The starting design is a 91-residue minibinder that lays its second helix across the helices of the bacterial flagellar biosynthesis protein FlgN. All the structures and outcomes here are computed, and none has been measured by experiment.

Target sequence: MRSEEALINLLQEQISSYTILQSLLQKERASLIDMDAPKVEEISKEKDTVVMRLRLLEEERQRLTREIGHSNGTDVQITLKELARCTGISLFLSLRTQLISLLKTVDQMNKFNAILMERSINYITTTNNFFNLFVGEQLPQSTGVLLSKES

Starting design: MTAVEVIKKIRFEYFEKDEKINKRLEKKTKERIKEYKKKGKPSPQDTVLFPLKLALDQAKAIAEIAAILAEAIAKIVKVAIKDAKGLPVDE

Backbone model:
Amino acid sequence: MRSEEALINLLQEQISSYTILQSLLQKERASLIDMDAPKVEEISKEKDTVVMRLRLLEEERQRLTREIGHSNGTDVQITLKELARCTGISLFLSLRTQLISLLKTVDQMNKFNAILMERSINYITTTNNFFNLFVGEQLPQSTGVLLSKES
Amino acid sequence: MTAVEVIKKIRFEYFEKDEKINKRLEKKTKERIKEYKKKGKPSPQDTVLFPLKLALDQAKAIAEIAAILAEAIAKIVKVAIKDAKGLPVDE
């Protein structure tokens, strides 16, 4: 398989994986809003798998673009714009546009979900402190103190 | 031991676990930042993927804290029911 064909296949795999990640981030947002911790954990495991795959794909992309750049007499990674110009393959531009759009969307969705996660952790901790104070120091009248009086 | 004293012990155990989870999350975040900084110049994809890895750590912490809170609440409810029935509250 030629290096250009390998890069095209890899970019298509990245786009597919970011699309799956976008869907998972939407489900994660809904679960965070509902405070559904078991669902958040389930989605987190799926996200971890996709993120790991994307990390490996990006490492390989960088290796391939360095190889192609070296074959063209440079020590830097060749860009998709330069590849499209040099090869006449406009698909590189289409893949670049799709990838940039997905990256922007995923980044924005993750930033929003991260805010929700931080608020969820603070809310749980604060609510538990408040709840424990009421229960621990001032038991409901239907517990030991009140029941002892009625007995 | 009174119902109030048992509930205070349950609360204390919860906070010890909560603090442990939060300290572990803080340590993991610092480790990931150190590793990220040691690598060369990040690609645009790397800059998106790194915050996603941090978010995964946060999601695990949320799940763990929610689980130990649910356990603590269940124990407190059980103590309250036993106390209301005049049963021994500690085991």
């Amino acid at each position: 398989m030629r290096s250009e064909e390998a890069l095209i296949n890899l970019l298509q795999e990245q786009i597919s994986s970011y699309t799956i990640l976008q869907s998972l981030l939407q489900k994660e947002r809904a679960s965070l809003i509902d405070m559904d911790a078991p669902k958040v954990e389930e989605i987190s495991k799926e996200k971890d798998t996709v993120v790991m795959r994307l990390r490996l794909l990006e490492e390989e992309r960088q290796r391939l673009t360095r190889e192609i750049g070296h074959s063209n007499g440079t020590d830097v990674q060749i860009t998709l714009k330069e590849l499209a110009r040099c090869t006449g393959i406009s698909l590189f531009l289409s893949l670049r546009t799709q990838l940039i759009s997905l990256l922007k969307t995923v980044d924005q969705m993750n930033k929003f979900n991260a805010i929700l996660m931080e608020r969820s952790i603070n809310y749980i901790t604060t609510t538990n402190n408040f709840f424990n104070l009421f229960v621990g120091e001032q038991l409901p009248q239907s517990t030991g103190v009140l029941l002892s009086k009625e007995s | 031991m009174t119902a109030v004293e048992v509930i205070k012990k349950i609360r204390f155990e919860y906070f010890e676990k909560d603090e442990k989870i939060n300290k572990r999350l803080e340590k993991k975040t610092k480790e990931r930042i150190k590793e990220y900084k040691k690598k060369g110049k990040p690609s645009p994809q790397d800059t998106v993927l790194f915050p996603l890895k941090l978010a995964l750590d946060q999601a695990k912490a949320i799940a763990e804290i929610a689980a130990i809170l649910a356990e603590a609440i269940a124990k407190i409810v059980k103590v309250a029911i036993k106390d209301a029935k005049g049963l021994p509250v500690d085991e």

Near the start of that helix, binder Gln45 hydrogen bonds to target Gln14, Tyr18 and Glu58 and rests against Leu103. The binder's Val48, Leu49, Leu52 and Leu56 follow as a nonpolar stripe, and further along the helix meets target Met117, Ile124 and Phe131. Each mutant is compared with the working design, the best so far, which is initially this one.

Gln45Leu has an estimated affinity far below that of the working design. Leucine is about the size of glutamine but cannot make its hydrogen bonds, which may be why no reliable binding arrangement emerges.

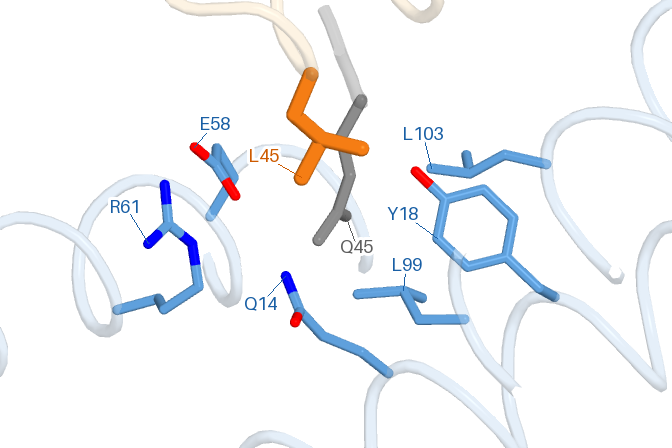
Gln45Leu, with the old side chain in gray, the new one in orange, and target residues including Gln14, Tyr18 and Glu58 in blue. These views use one predicted model apiece and draw its polar contacts as dashes; the text follows the consensus of the predictions, so the two can differ.

For Gln45Lys, we'd expect much weaker binding. Lysine could in principle pair with target Glu58, yet the binder cannot be placed with any certainty. A positive charge is apparently no substitute for an amide that both donates and accepts hydrogen bonds.

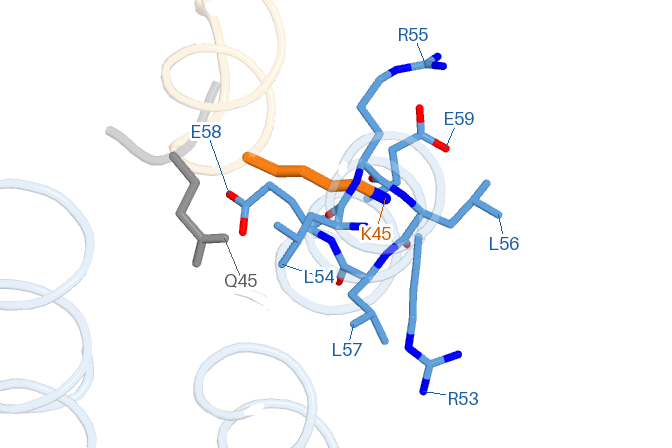
Gln45Lys laid onto the working design's pose, near target Leu54, Arg55 and Glu58.

With Gln45Val, modelled binding strength seems lower. Valine still touches target Glu58 and Leu103, but the glutamine's hydrogen bonds are gone, as is the one from binder Asp46 to target Gln62. Binder Arg11 picks up contacts with target Phe131, Asn132 and Val135, seemingly too little to compensate.

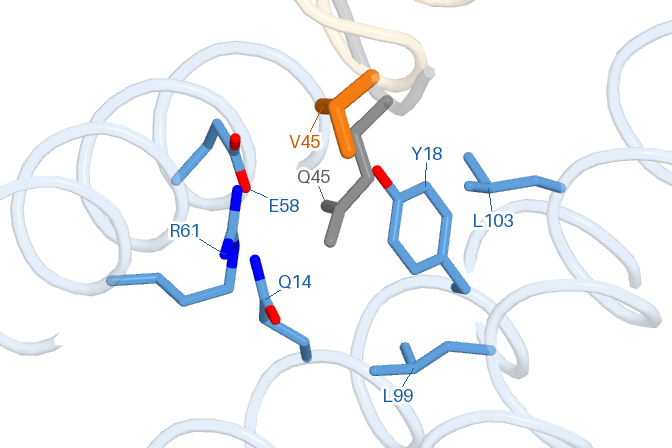
Gln45Val among target Gln14, Tyr18, Glu58 and Leu103.

Arg11Ser, in the binder's first helix, leaves predicted affinity about the same. Arginine only grazes target Asn132, and serine only grazes Phe131, Val135 and Leu139. One marginal contact replaces another, and the working design stays as it is.

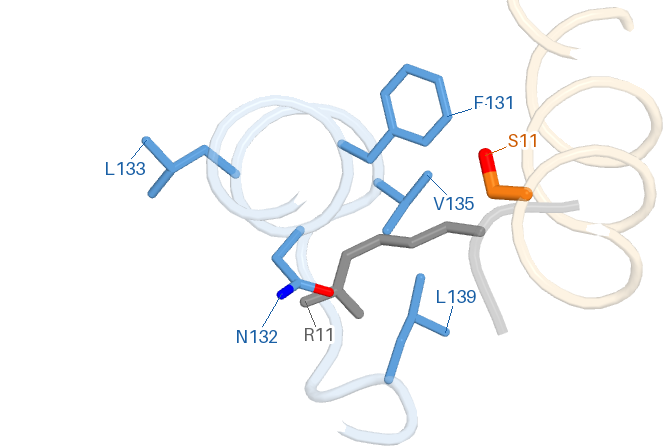
Arg11Ser beside target Phe131, Asn132, Val135 and Leu139.

The affinity of Val48Leu is estimated to be far lower. Valine fits against target Leu103 and Asp107, whereas the leucine mutant has no dependable placement. The site may lack room for a longer side chain, though there is no trustworthy structure to confirm that.

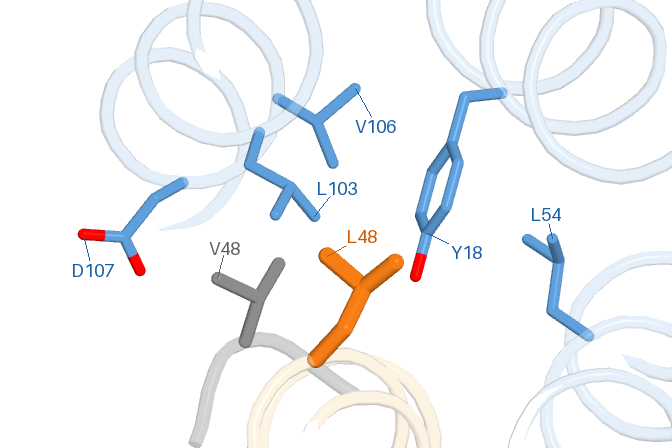
Val48Leu laid onto the working design's pose, near target Leu103, Val106 and Asp107.

For Gln58Tyr, in the second helix, we'd expect weaker binding. Glutamine just brushes target Ala114 and Met117, while tyrosine lies against Met117 and Ile121. The ring adds contact, so the contacts alone do not explain the loss.

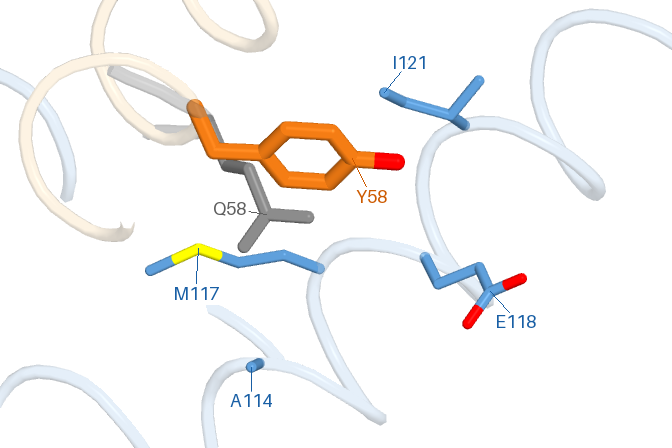
Gln58Tyr with target Ala114, Met117 and Ile121.

Gln45Ile seems, by computation, to bind far more weakly, and its position on the target is uncertain. Like leucine and valine, isoleucine offers no side-chain hydrogen bonds to target Gln14, Tyr18 or Glu58. That plausibly explains the shared decline, though not why valine suffers less.

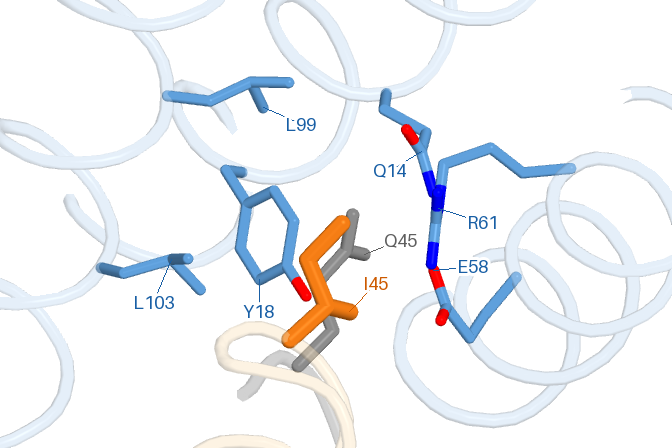
Gln45Ile among target Gln14, Tyr18, Glu58 and Leu103.

Arg11Ile brings a gain in predicted affinity. Where arginine hardly reaches target Asn132, isoleucine settles against Phe131, Phe134 and Val135. Nearby, binder Phe12 now meets target Val135, and binder Tyr14 touches target Phe131 and hydrogen bonds to Asn128. Binder Ile7 loses target Val135, and the hydrogen bonds from binder Gln45 to target Gln14 and binder Asp46 to target Gln62 drop out. Since serine makes little difference here, the benefit probably comes from covering a hydrophobic patch more than from removing a charge. This mutant becomes the working design.

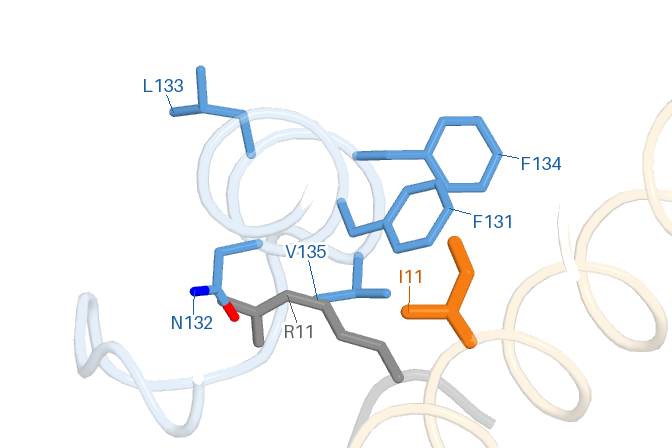
Arg11Ile beside target Phe131, Phe134 and Val135.

Leu56Tyr has an estimated affinity close to that of the new working design. Both side chains lie against target Ser44, Lys47 and Asp48, and tyrosine adds a hydrogen bond to Asp48. That bond may only repay the cost of taking polar groups out of water. The edit is not kept.

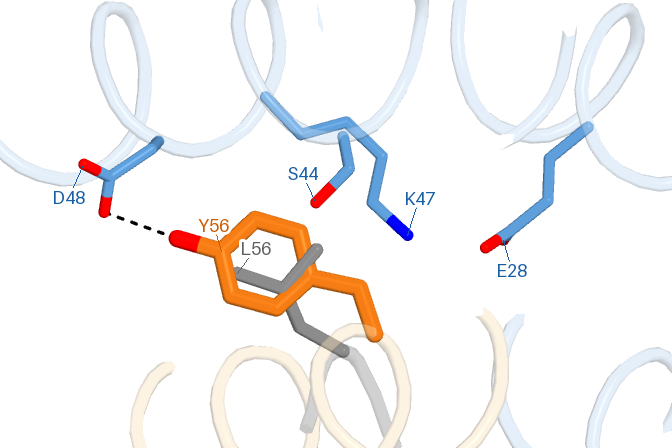
Leu56Tyr with target Glu28, Ser44, Lys47 and Asp48.

For Gln58Leu, we'd expect stronger binding. In the working design, glutamine touches target Met117 and hydrogen bonds to the backbone of Ser148. Leucine gives up that bond and nestles against target Met117 and Leu146, while binder Ala59 also comes into contact with Met117. An aliphatic side chain seems to suit these greasy neighbours better than an amide or a bulky ring, although tyrosine was tried before Arg11Ile was present. Leu58 joins Ile11 in the working design.

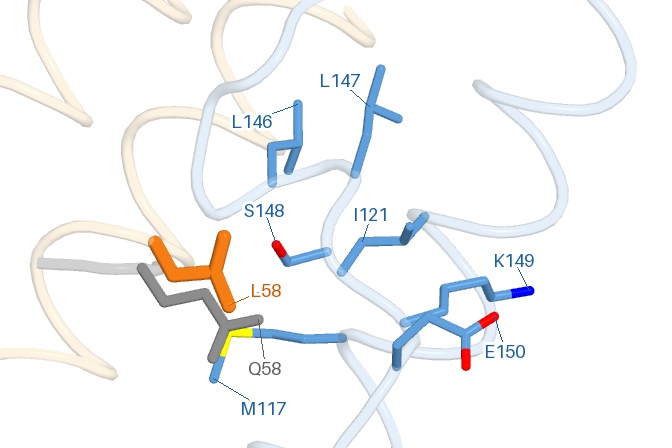
Gln58Leu with target Met117, Ile121, Leu146 and Ser148.

With Lys60Thr, modelled binding seems far weaker. Lysine only skims target Glu41 and Ser44, yet the mutant docks differently, with threonine faintly touching target Tyr18. Such light contacts do not account for so large an effect.

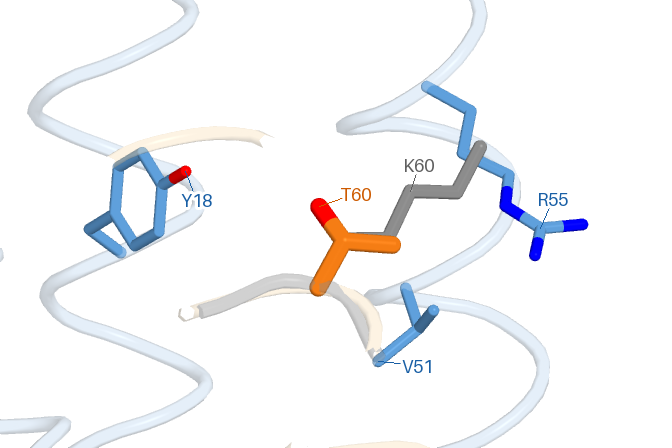
Lys60Thr, with the old binder laid onto the new pose, near target Tyr18, Val51 and Arg55.

Phe12Arg brings a large loss in predicted affinity. Phenylalanine rests on target Val135 and Glu137, but arginine finds no lasting partner, not even that glutamate. The binder shifts, and its Leu25 parts from target Leu146, suggesting that the ring helps hold the first helix in place.

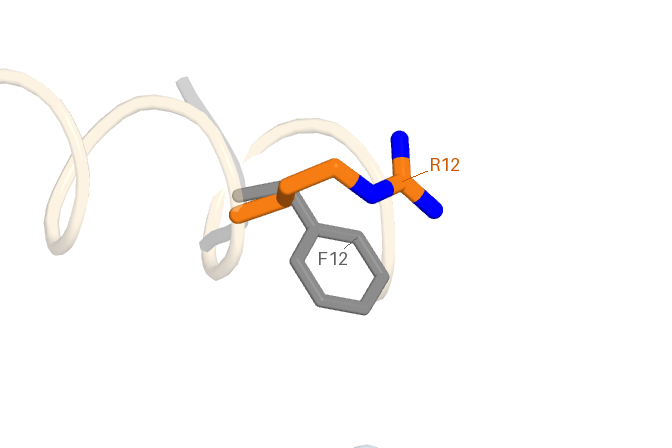
Phe12Arg, with the old binder laid onto the new pose and no target residue close enough to draw.

The affinity of Leu52Thr is estimated to be far lower. Leucine sits against target Leu21 and Asn110, while threonine still touches Leu21 and hydrogen bonds to Asn110. Around it the interface rearranges: binder Val48 trades target Asp107 for Val106, and binder Leu49 gains target Tyr18, but binder Gln45 loses its hydrogen bond to target Glu58 and binder Ala59 leaves target Met117. Leucine's nonpolar bulk probably seats the helix in a way that a small polar group cannot.

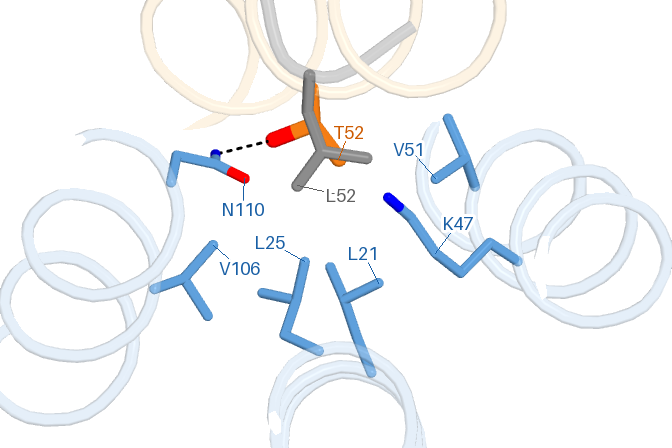
Leu52Thr with target Leu21, Leu25, Val106 and Asn110.

For Leu49Ile, we'd expect binding on par with the working design's. Either isomer contacts target Leu54. Binder Val48 gains target Val106, while binder Asp46 approaches the similarly charged target Glu58, changes that may offset each other. Leucine stays.

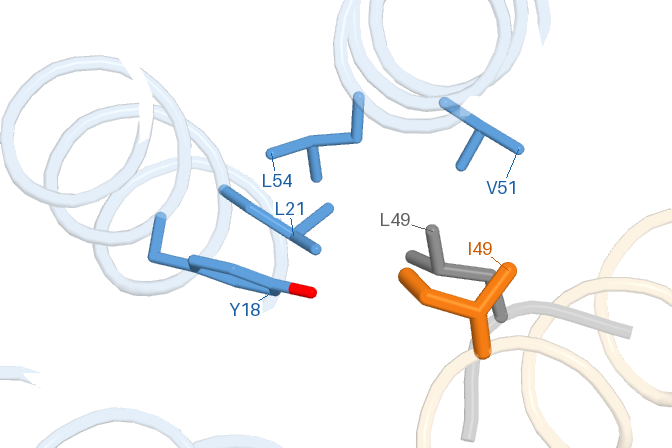
Leu49Ile with target Tyr18, Leu21, Val51 and Leu54.

Leu56Tyr, now made with Leu58 present, seems to lower the computed binding strength. Leucine spans target Ser44, Lys47 and Asp48, but this time tyrosine touches only Asp48 and makes no hydrogen bond. Binder Leu25 and Ala59 also lose target Leu146 and Met117, respectively. Those are the very residues that binder Leu58 touches, so the two edits may prefer slightly different seatings.

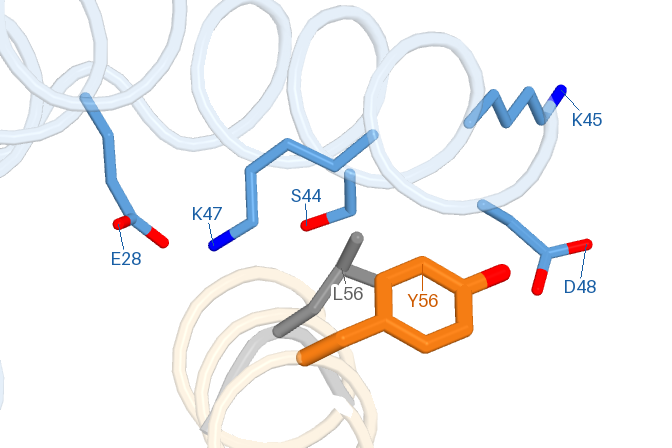
Leu56Tyr near target Ser44, Lys45, Lys47 and Asp48.

Gln45Lys, repeated on the current working design, gives a large loss in predicted affinity. Glutamine here hydrogen bonds to target Gln14, Tyr18 and Glu58, and with lysine there is again no convincing placement. The added hydrophobic contacts elsewhere apparently cannot stand in for this polar site.

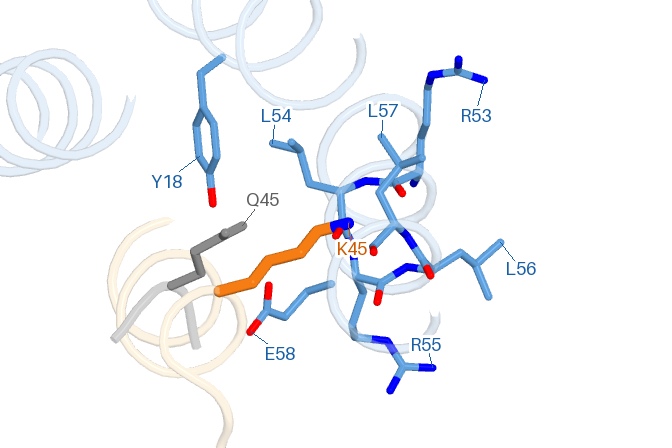
Gln45Lys laid onto the working design's pose, near target Tyr18, Arg55 and Glu58.

The best design of the series carries Arg11Ile and Gln58Leu. Its interface is modelled with confidence, and it is predicted to bind far better than the start.

Final design: MTAVEVIKKIIFEYFEKDEKINKRLEKKTKERIKEYKKKGKPSPQDTVLFPLKLALDLAKAIAEIAAILAEAIAKIVKVAIKDAKGLPVDE

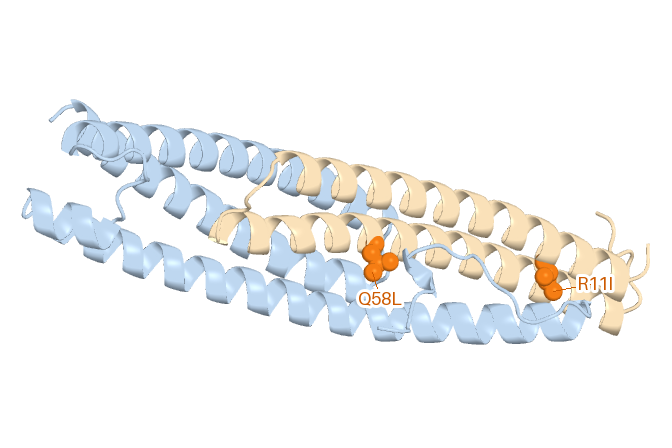
The whole final complex, with the target pale blue, the binder pale orange, and the side chains from Arg11Ile and Gln58Leu as orange spheres.

Against FlgN, the predictions favor a polar anchor combined with well-fitted hydrophobic contacts from both helices. The anchor is binder Gln45, whose amide engages target Gln14, Tyr18 and Glu58, and neither lysine nor any aliphatic residue tried can replace it. Along the binder's second helix, they favor a compact valine at 48, leucine at 52 and 56, either leucine or isoleucine at 49, and leucine at 58 against target Met117 and Leu146. On the first helix, they favor isoleucine at 11 and phenylalanine at 12, covering the target patch around Phe131, Phe134 and Val135.

They argue against a longer side chain at binder position 48, a small polar one at 52, arginine at 12, and tyrosine at 56 or 58. They also favor keeping binder Lys60 over threonine, even though its contacts give no clear reason.